# Minibinder design against a Fido domain-containing protein

The target is a Fido domain-containing protein from Bacteroidota.

Target sequence: MTKSGKNNRAGMTEFVDYQLVKGTLSQGFKYYAALTDPFARAIFMMFMISEVHPFNDGNGRVARVMMNAEFVRADQSRIIVPTVFREDYILALRKLTRHKDPLAYINVMTKLHQFSDNLYGTDFKELKNYLATCNAYEEPSQAKLQIIDRTIIE

Starting binder sequence: MKKKFYDAEKGEFVEIKSKKEAYEFRKRQLDFYDKKIEEEIKKGNEPFPFEIEKRFFKLEFYLKL

All structures and binding effects described here, however believable, were computed rather than measured.

## Round 1: L63I

L63I was predicted to be very harmful. The leucine, on the binder's second helix, had nestled among target L35, A40, I43 and I106, and with isoleucine the model found no reliable binding mode. Both are hydrophobic, so branching near the backbone may have spoiled the fit.

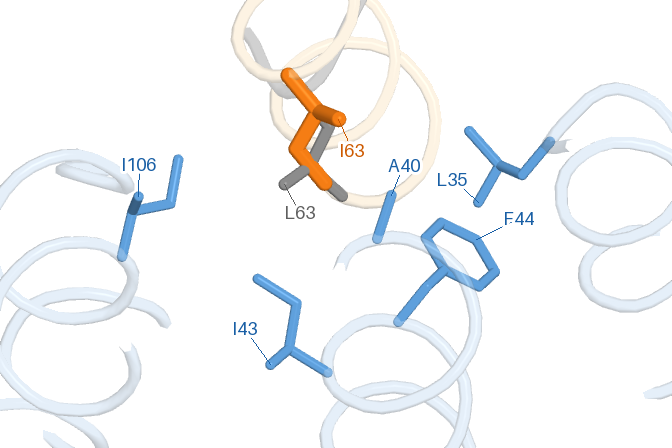
L63I beside target L35, A40, I43 and I106, with the old side chain gray, the new one orange and target residues blue. Only one of the repeated predictions is pictured each time, with dashes for its possible hydrogen bonds; some don't hold up in repeat predictions, and the text doesn't count them.

## Round 2: F56N

Predicted affinity fell steeply with F56N. Also on helix 2, the ring had filled a largely hydrophobic pocket formed by target T24, G28, Y31, F44, F47, M48 and V52. Small, polar asparagine presumably could not replace it, and no dependable complex emerged.

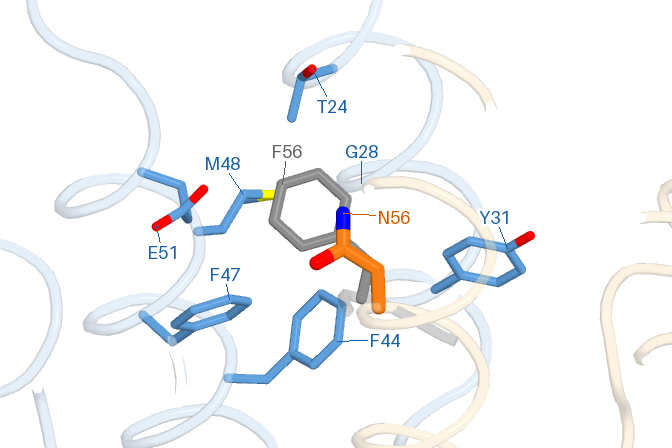
F56N among target Y31, F44, F47 and M48.

## Round 3: E46M/Y62R

E46M/Y62R made the binder far less likely to bind, by the model. Its loop residue E46 had no lasting target contact, while Y62 on helix 2 had rested against target I106. The variant could not be placed reliably. A charge beside that hydrophobic residue might be responsible, but the edits were not separated.

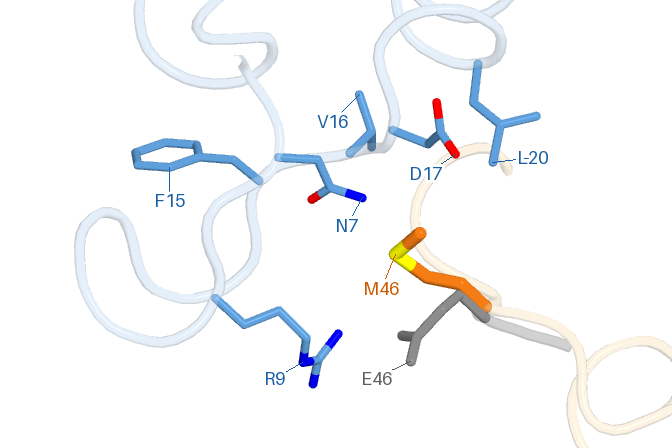
E46M, overlaid on the earlier pose, near target F15, V16 and L20.

## Round 4: F56V

F56V was predicted to destabilize the complex severely, and its placement became uncertain. Valine kept the hydrophobic character but lacked the reach to span target Y31, F44 and F47. Together with F56N, this suggested that the pocket needs a large nonpolar side chain.

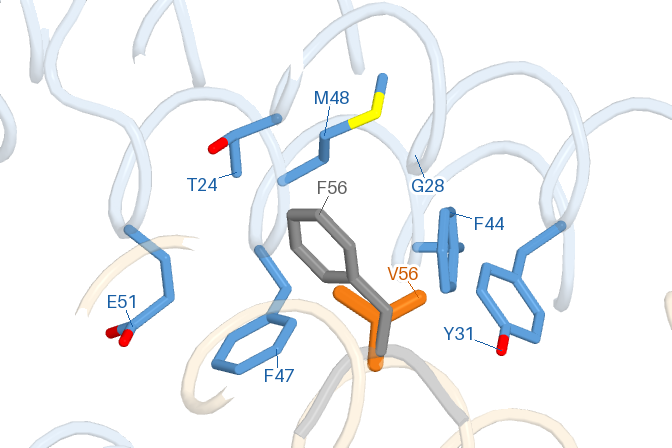
F56V, overlaid on the earlier pose, among target Y31, F44 and F47.

## Round 5: I52F

With I52F, predicted affinity dropped sharply. The isoleucine on helix 2 had touched target T24. The binder now docked differently, with F52 against target L35, A40, I43, F44 and I106, largely the patch its L63 had occupied. The ring may have been too bulky for the original site.

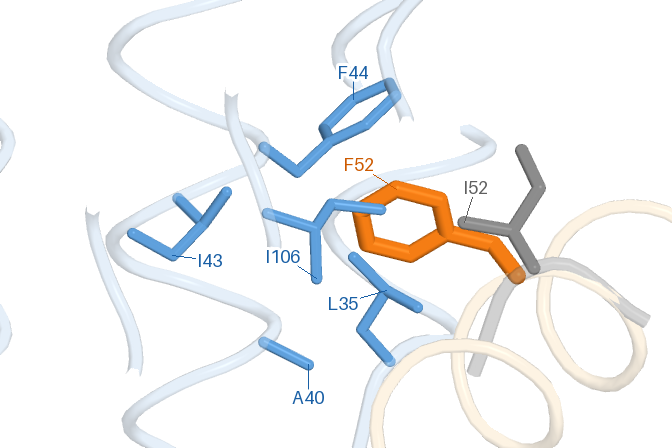
I52F near target L35, I43 and F44, with the old binder overlaid on the new pose.

## Round 6: P49F

The model rated P49F as very harmful. Proline, early in helix 2, had met target L20, and phenylalanine reached target V21 and T24 as well. The wider contact did not explain the loss, though proline's rigidity may have helped shape the start of the helix.

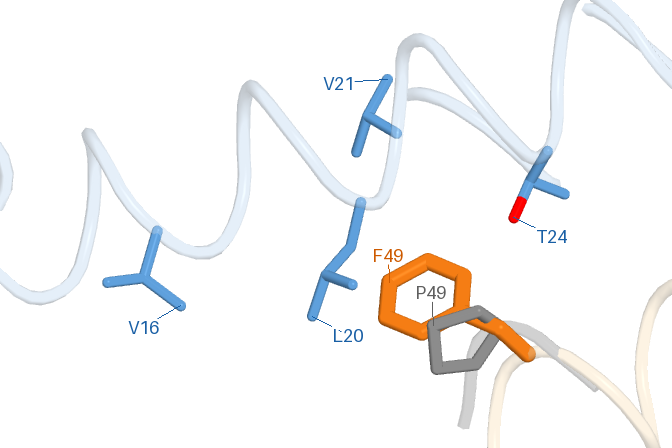
P49F beside target L20, V21 and T24.

## Round 7: R55Q/L63M

R55Q/L63M was less likely to bind, by the model. On helix 2, R55 had lain against target F47, formed a salt bridge with target E51, and hydrogen-bonded to target H99 and the T97 backbone. Neutral glutamine touched target F47 and K100 but lost those polar bonds. M63 kept leucine's contacts and added target F44. The lost charge pairing seemed the likelier cause, though neither edit was tested alone.

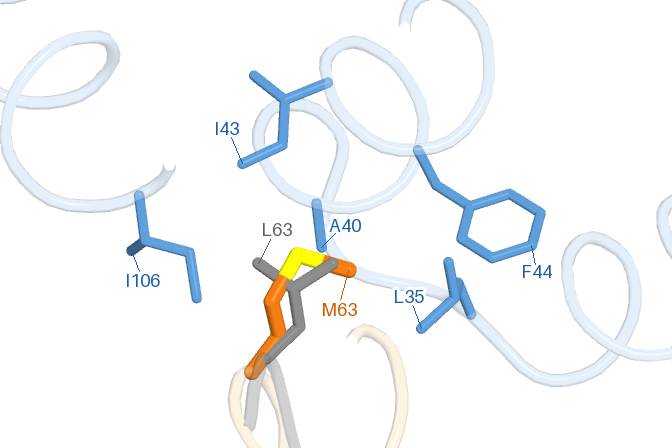
L63M among target L35, I43, F44 and I106.

## Round 8: K4R/E53D

Predicted affinity fell with K4R/E53D. On the binder's first strand, K4 had leaned on target A34, whereas arginine only grazed target A33 and A34. On helix 2, D53 still met target Q27 as glutamate had, and binder L63 gained target F44. These small shifts gave no clear explanation, although aspartate generally suits helices less well than glutamate.

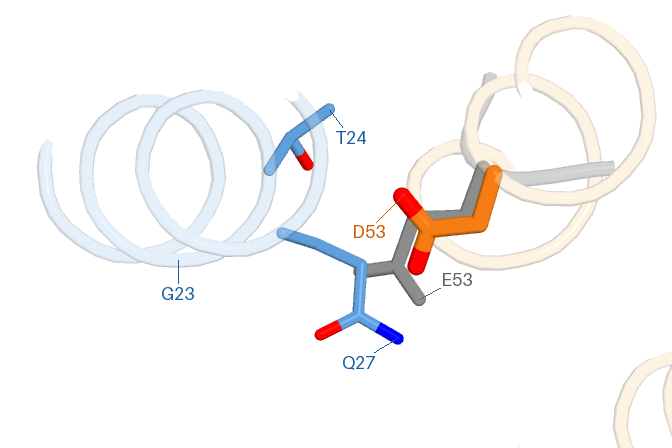
E53D beside target T24 and Q27.

## Round 9: R55K/K58E

R55K/K58E was predicted to stabilize the complex and became the running best. K55 kept the contact with target F47 and the salt bridge to target E51, and touched target K100, but lacked arginine's hydrogen bonds in this model. Further along helix 2, position 58 went from brushing target H99 to brushing target P102. The binder's own E51 gained a salt bridge to target K100. Less positive charge near that lysine may have helped, but the credit belonged to the pair.

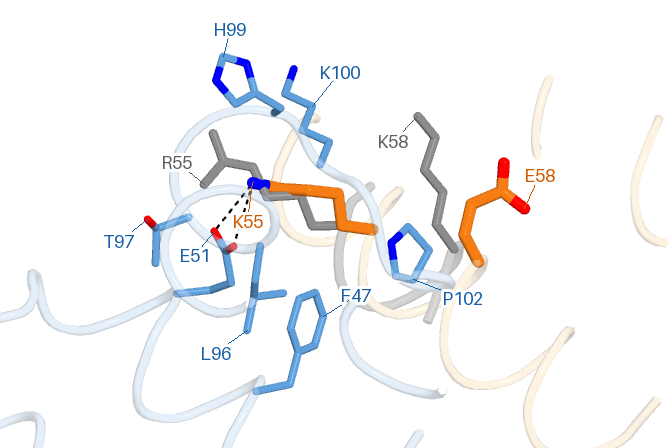
R55K/K58E near target F47, E51, K100 and P102.

## Round 10: Y6F/L63F

Y6F/L63F was predicted to be very harmful and yielded no trustworthy complex. In the running best, Y6 on strand 1 hydrogen-bonded to target Q27 and lay against target K30 and Y31. Phenylalanine removed its hydroxyl, while the new ring at 63 may have crowded the patch around target I43. Either edit could have been responsible.

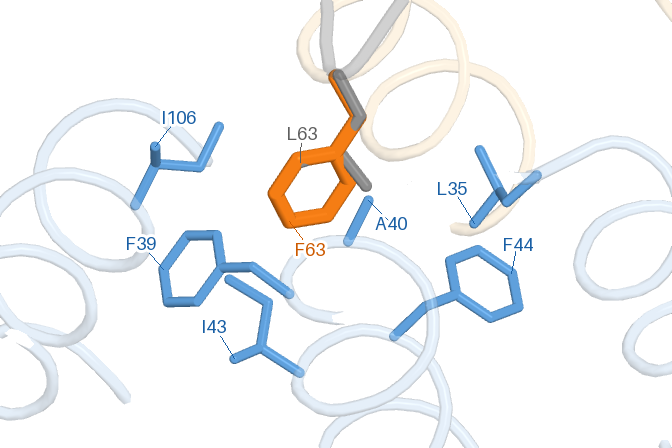
L63F among target L35, A40, I43 and I106.

## Round 11: E53R/L63I

E53R/L63I left the binder much less likely to bind, by the model, with no reliable placement. Its E53 had touched target Q27, and its L63 the hydrophobic patch around target I43. Since L63I alone had been very damaging in the starting design, little could be learned about the charge reversal at 53.

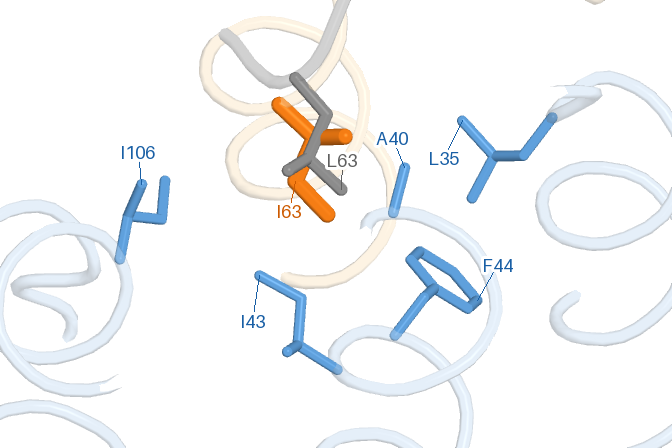
L63I beside target L35, I43, F44 and I106.

## Round 12: F13Y

Predicted affinity rose with F13Y, which was carried forward. On strand 2, phenylalanine had covered target K30, A33 and A34. Tyrosine stayed against K30 and A34 and added a hydrogen bond to the K30 backbone, while binder E58 settled against target P102. The hydroxyl probably helped by anchoring a ring that already fitted.

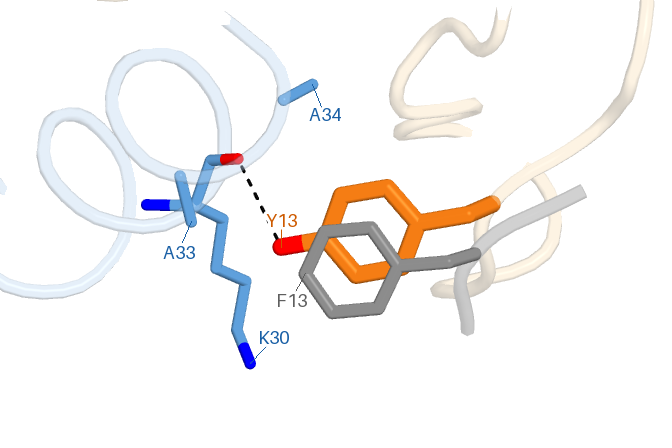
F13Y beside target K30, A33 and A34.

## Round 13: I52S/K55R

The model judged I52S/K55R harmful. Binder I52 had touched target T24 and E51, and serine gave up T24 while hydrogen-bonding to E51. K55 by now hydrogen-bonded to the target's T97 backbone, and arginine kept both that bond and the salt bridge to target E51. However, binder positions 54 and 55 lost target K100, and binder E58 lost target P102, suggesting a looser fit along this edge.

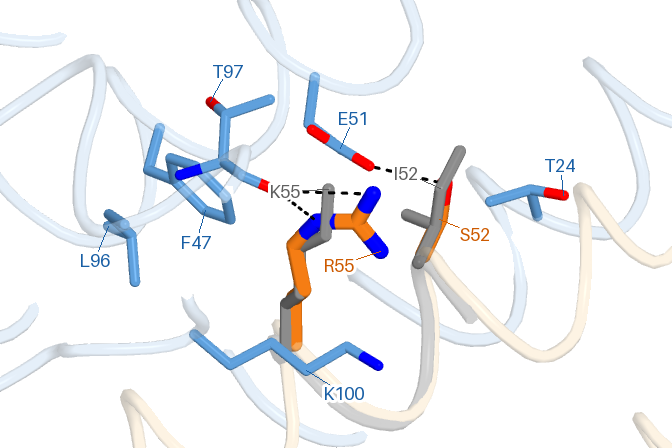
I52S/K55R near target T24, E51, T97 and K100.

## Round 14: I52S

On its own, I52S was predicted to be harmless, with no gain, and the running best kept isoleucine. Serine again traded target T24 for a hydrogen bond to target E51, while binder F56 gained target E51 and binder E60 gained target L35. This implicated K55R, alone or in combination, in the previous round's loss.

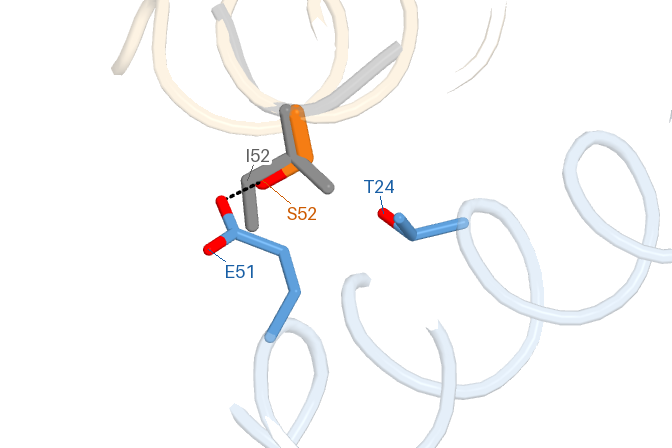
I52S beside target T24 and E51.

## Round 15: K64Q

K64Q was predicted to be helpful and joined the running best. Near the end of helix 2, lysine had touched target A34 and L35 and hydrogen-bonded to the A34 backbone. Glutamine retained only L35, which binder E60 now also reached. A neutral residue may suit this nonpolar spot, but the contacts did not clearly explain the gain.

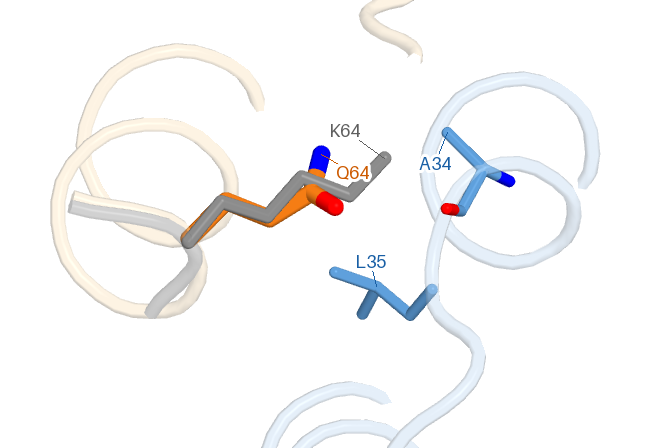
K64Q beside target A34 and L35.

## Round 16: K4Q

Predicted affinity was essentially unchanged by K4Q, which was not kept. In the running best, the lysine only skimmed target A33 and A34, and glutamine skimmed A34. Its charge apparently mattered little at this peripheral site.

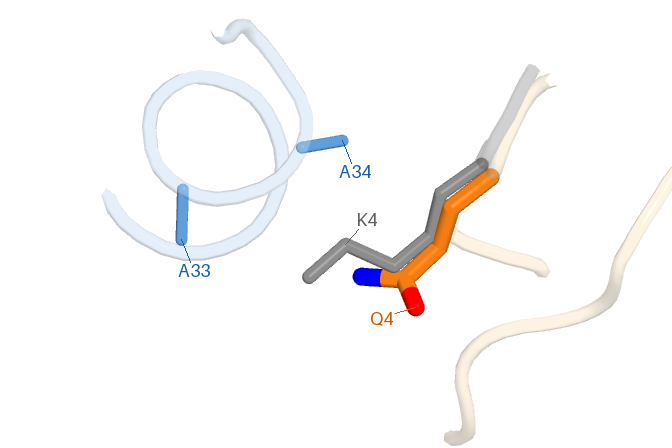
K4Q near target A33 and A34.

## Round 17: F56R

F56R was predicted to destabilize the complex greatly, leaving no credible binding mode. Arginine was long enough to enter the pocket lined by target Y31, F44, F47 and M48, but burying its charge there would probably be costly.

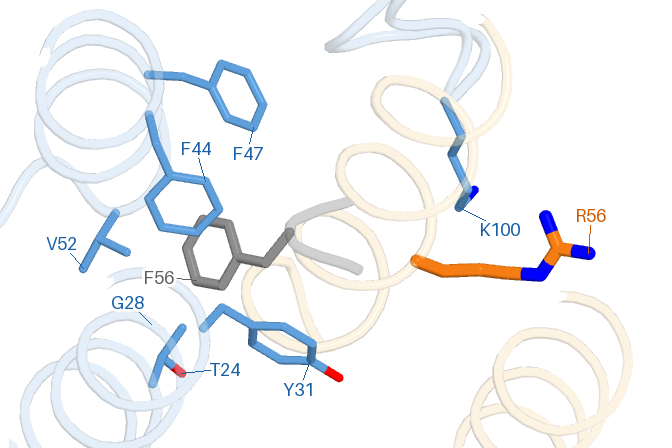
F56R, overlaid on the earlier pose, among target Y31, F44 and F47.

## Round 18: F57W

By the model, F57W made binding far less likely. The phenylalanine on helix 2 had rested against target Y31, and the variant could not be docked with confidence. The larger indole may have crowded Y31 or nearby binder residues, though the contacts did not establish this.

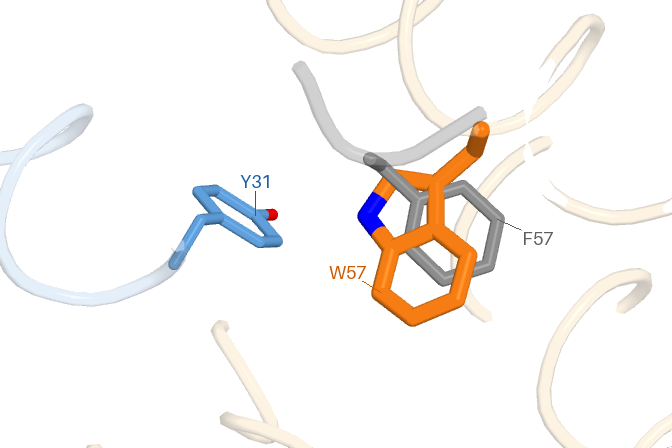
F57W, overlaid on the earlier pose, beside target Y31.

## Round 19: K55F

Predicted affinity plunged with K55F, and no reliable complex was found. Lysine had run past target F47 and K100 while bonding to target E51 and the T97 backbone. A phenyl ring could make neither polar bond, which probably accounted for the loss.

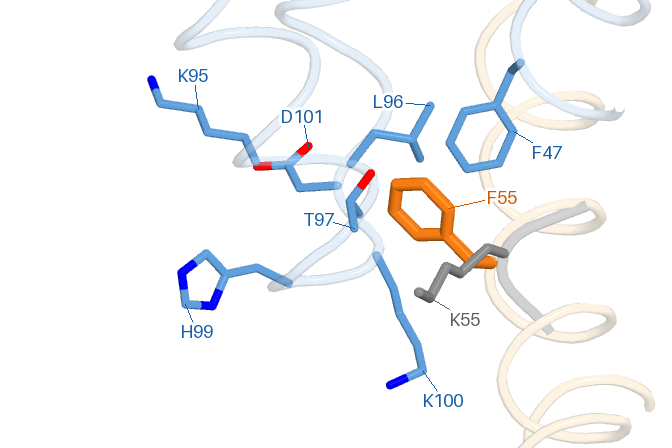
K55F, overlaid on the earlier pose, near target F47, T97 and K100.

## The best design

The best design came from round 15 and carried F13Y/R55K/K58E/K64Q. It had a confidently modelled interface and was predicted to bind far better than the start.

Final binder sequence: MKKKFYDAEKGEYVEIKSKKEAYEFRKRQLDFYDKKIEEEIKKGNEPFPFEIEKKFFELEFYLQL

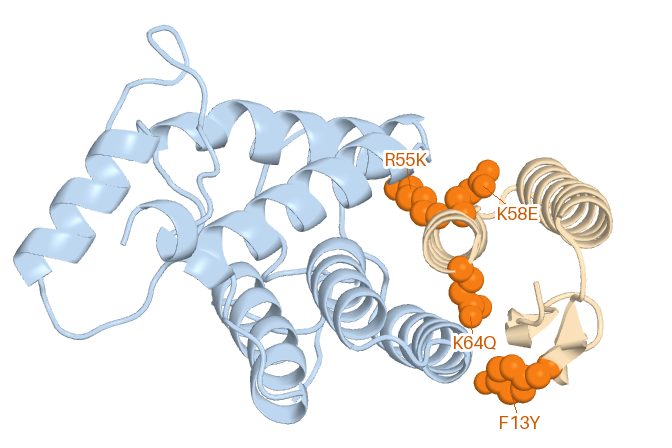
The final complex, with the target pale blue, the binder pale orange and side chains that differ from the start as orange spheres.

## What the target wants

The predictions favor a hydrophobic helix face built on binder F56, L59 and L63. Position 56 called for a large nonpolar ring among target Y31, F44, F47 and M48, as small, polar and charged replacements all fared very badly. L59, never edited, bridged target F44, F47, Y105 and I106. Leucine was preferred at 63, where isoleucine was very harmful and methionine and phenylalanine appeared only in unfavorable pairs.

Around this core, the predictions favor lysine at binder 55, paired with target E51, together with glutamate at 58 and a salt bridge from binder E51 to target K100. They also favor tyrosine at 13, bonding to the target's K30 backbone, and glutamine at 64 beside target L35. Binder Y6 added a hydrogen bond to target Q27, although its value was never isolated.

Binder positions 4 and 52 tolerated glutamine and serine, respectively. The changes to avoid, by these predictions, are shrinking or charging position 56, removing the positive charge at 55, and adding bulk at 49, 52 or 57, even where a larger side chain touches more of the target.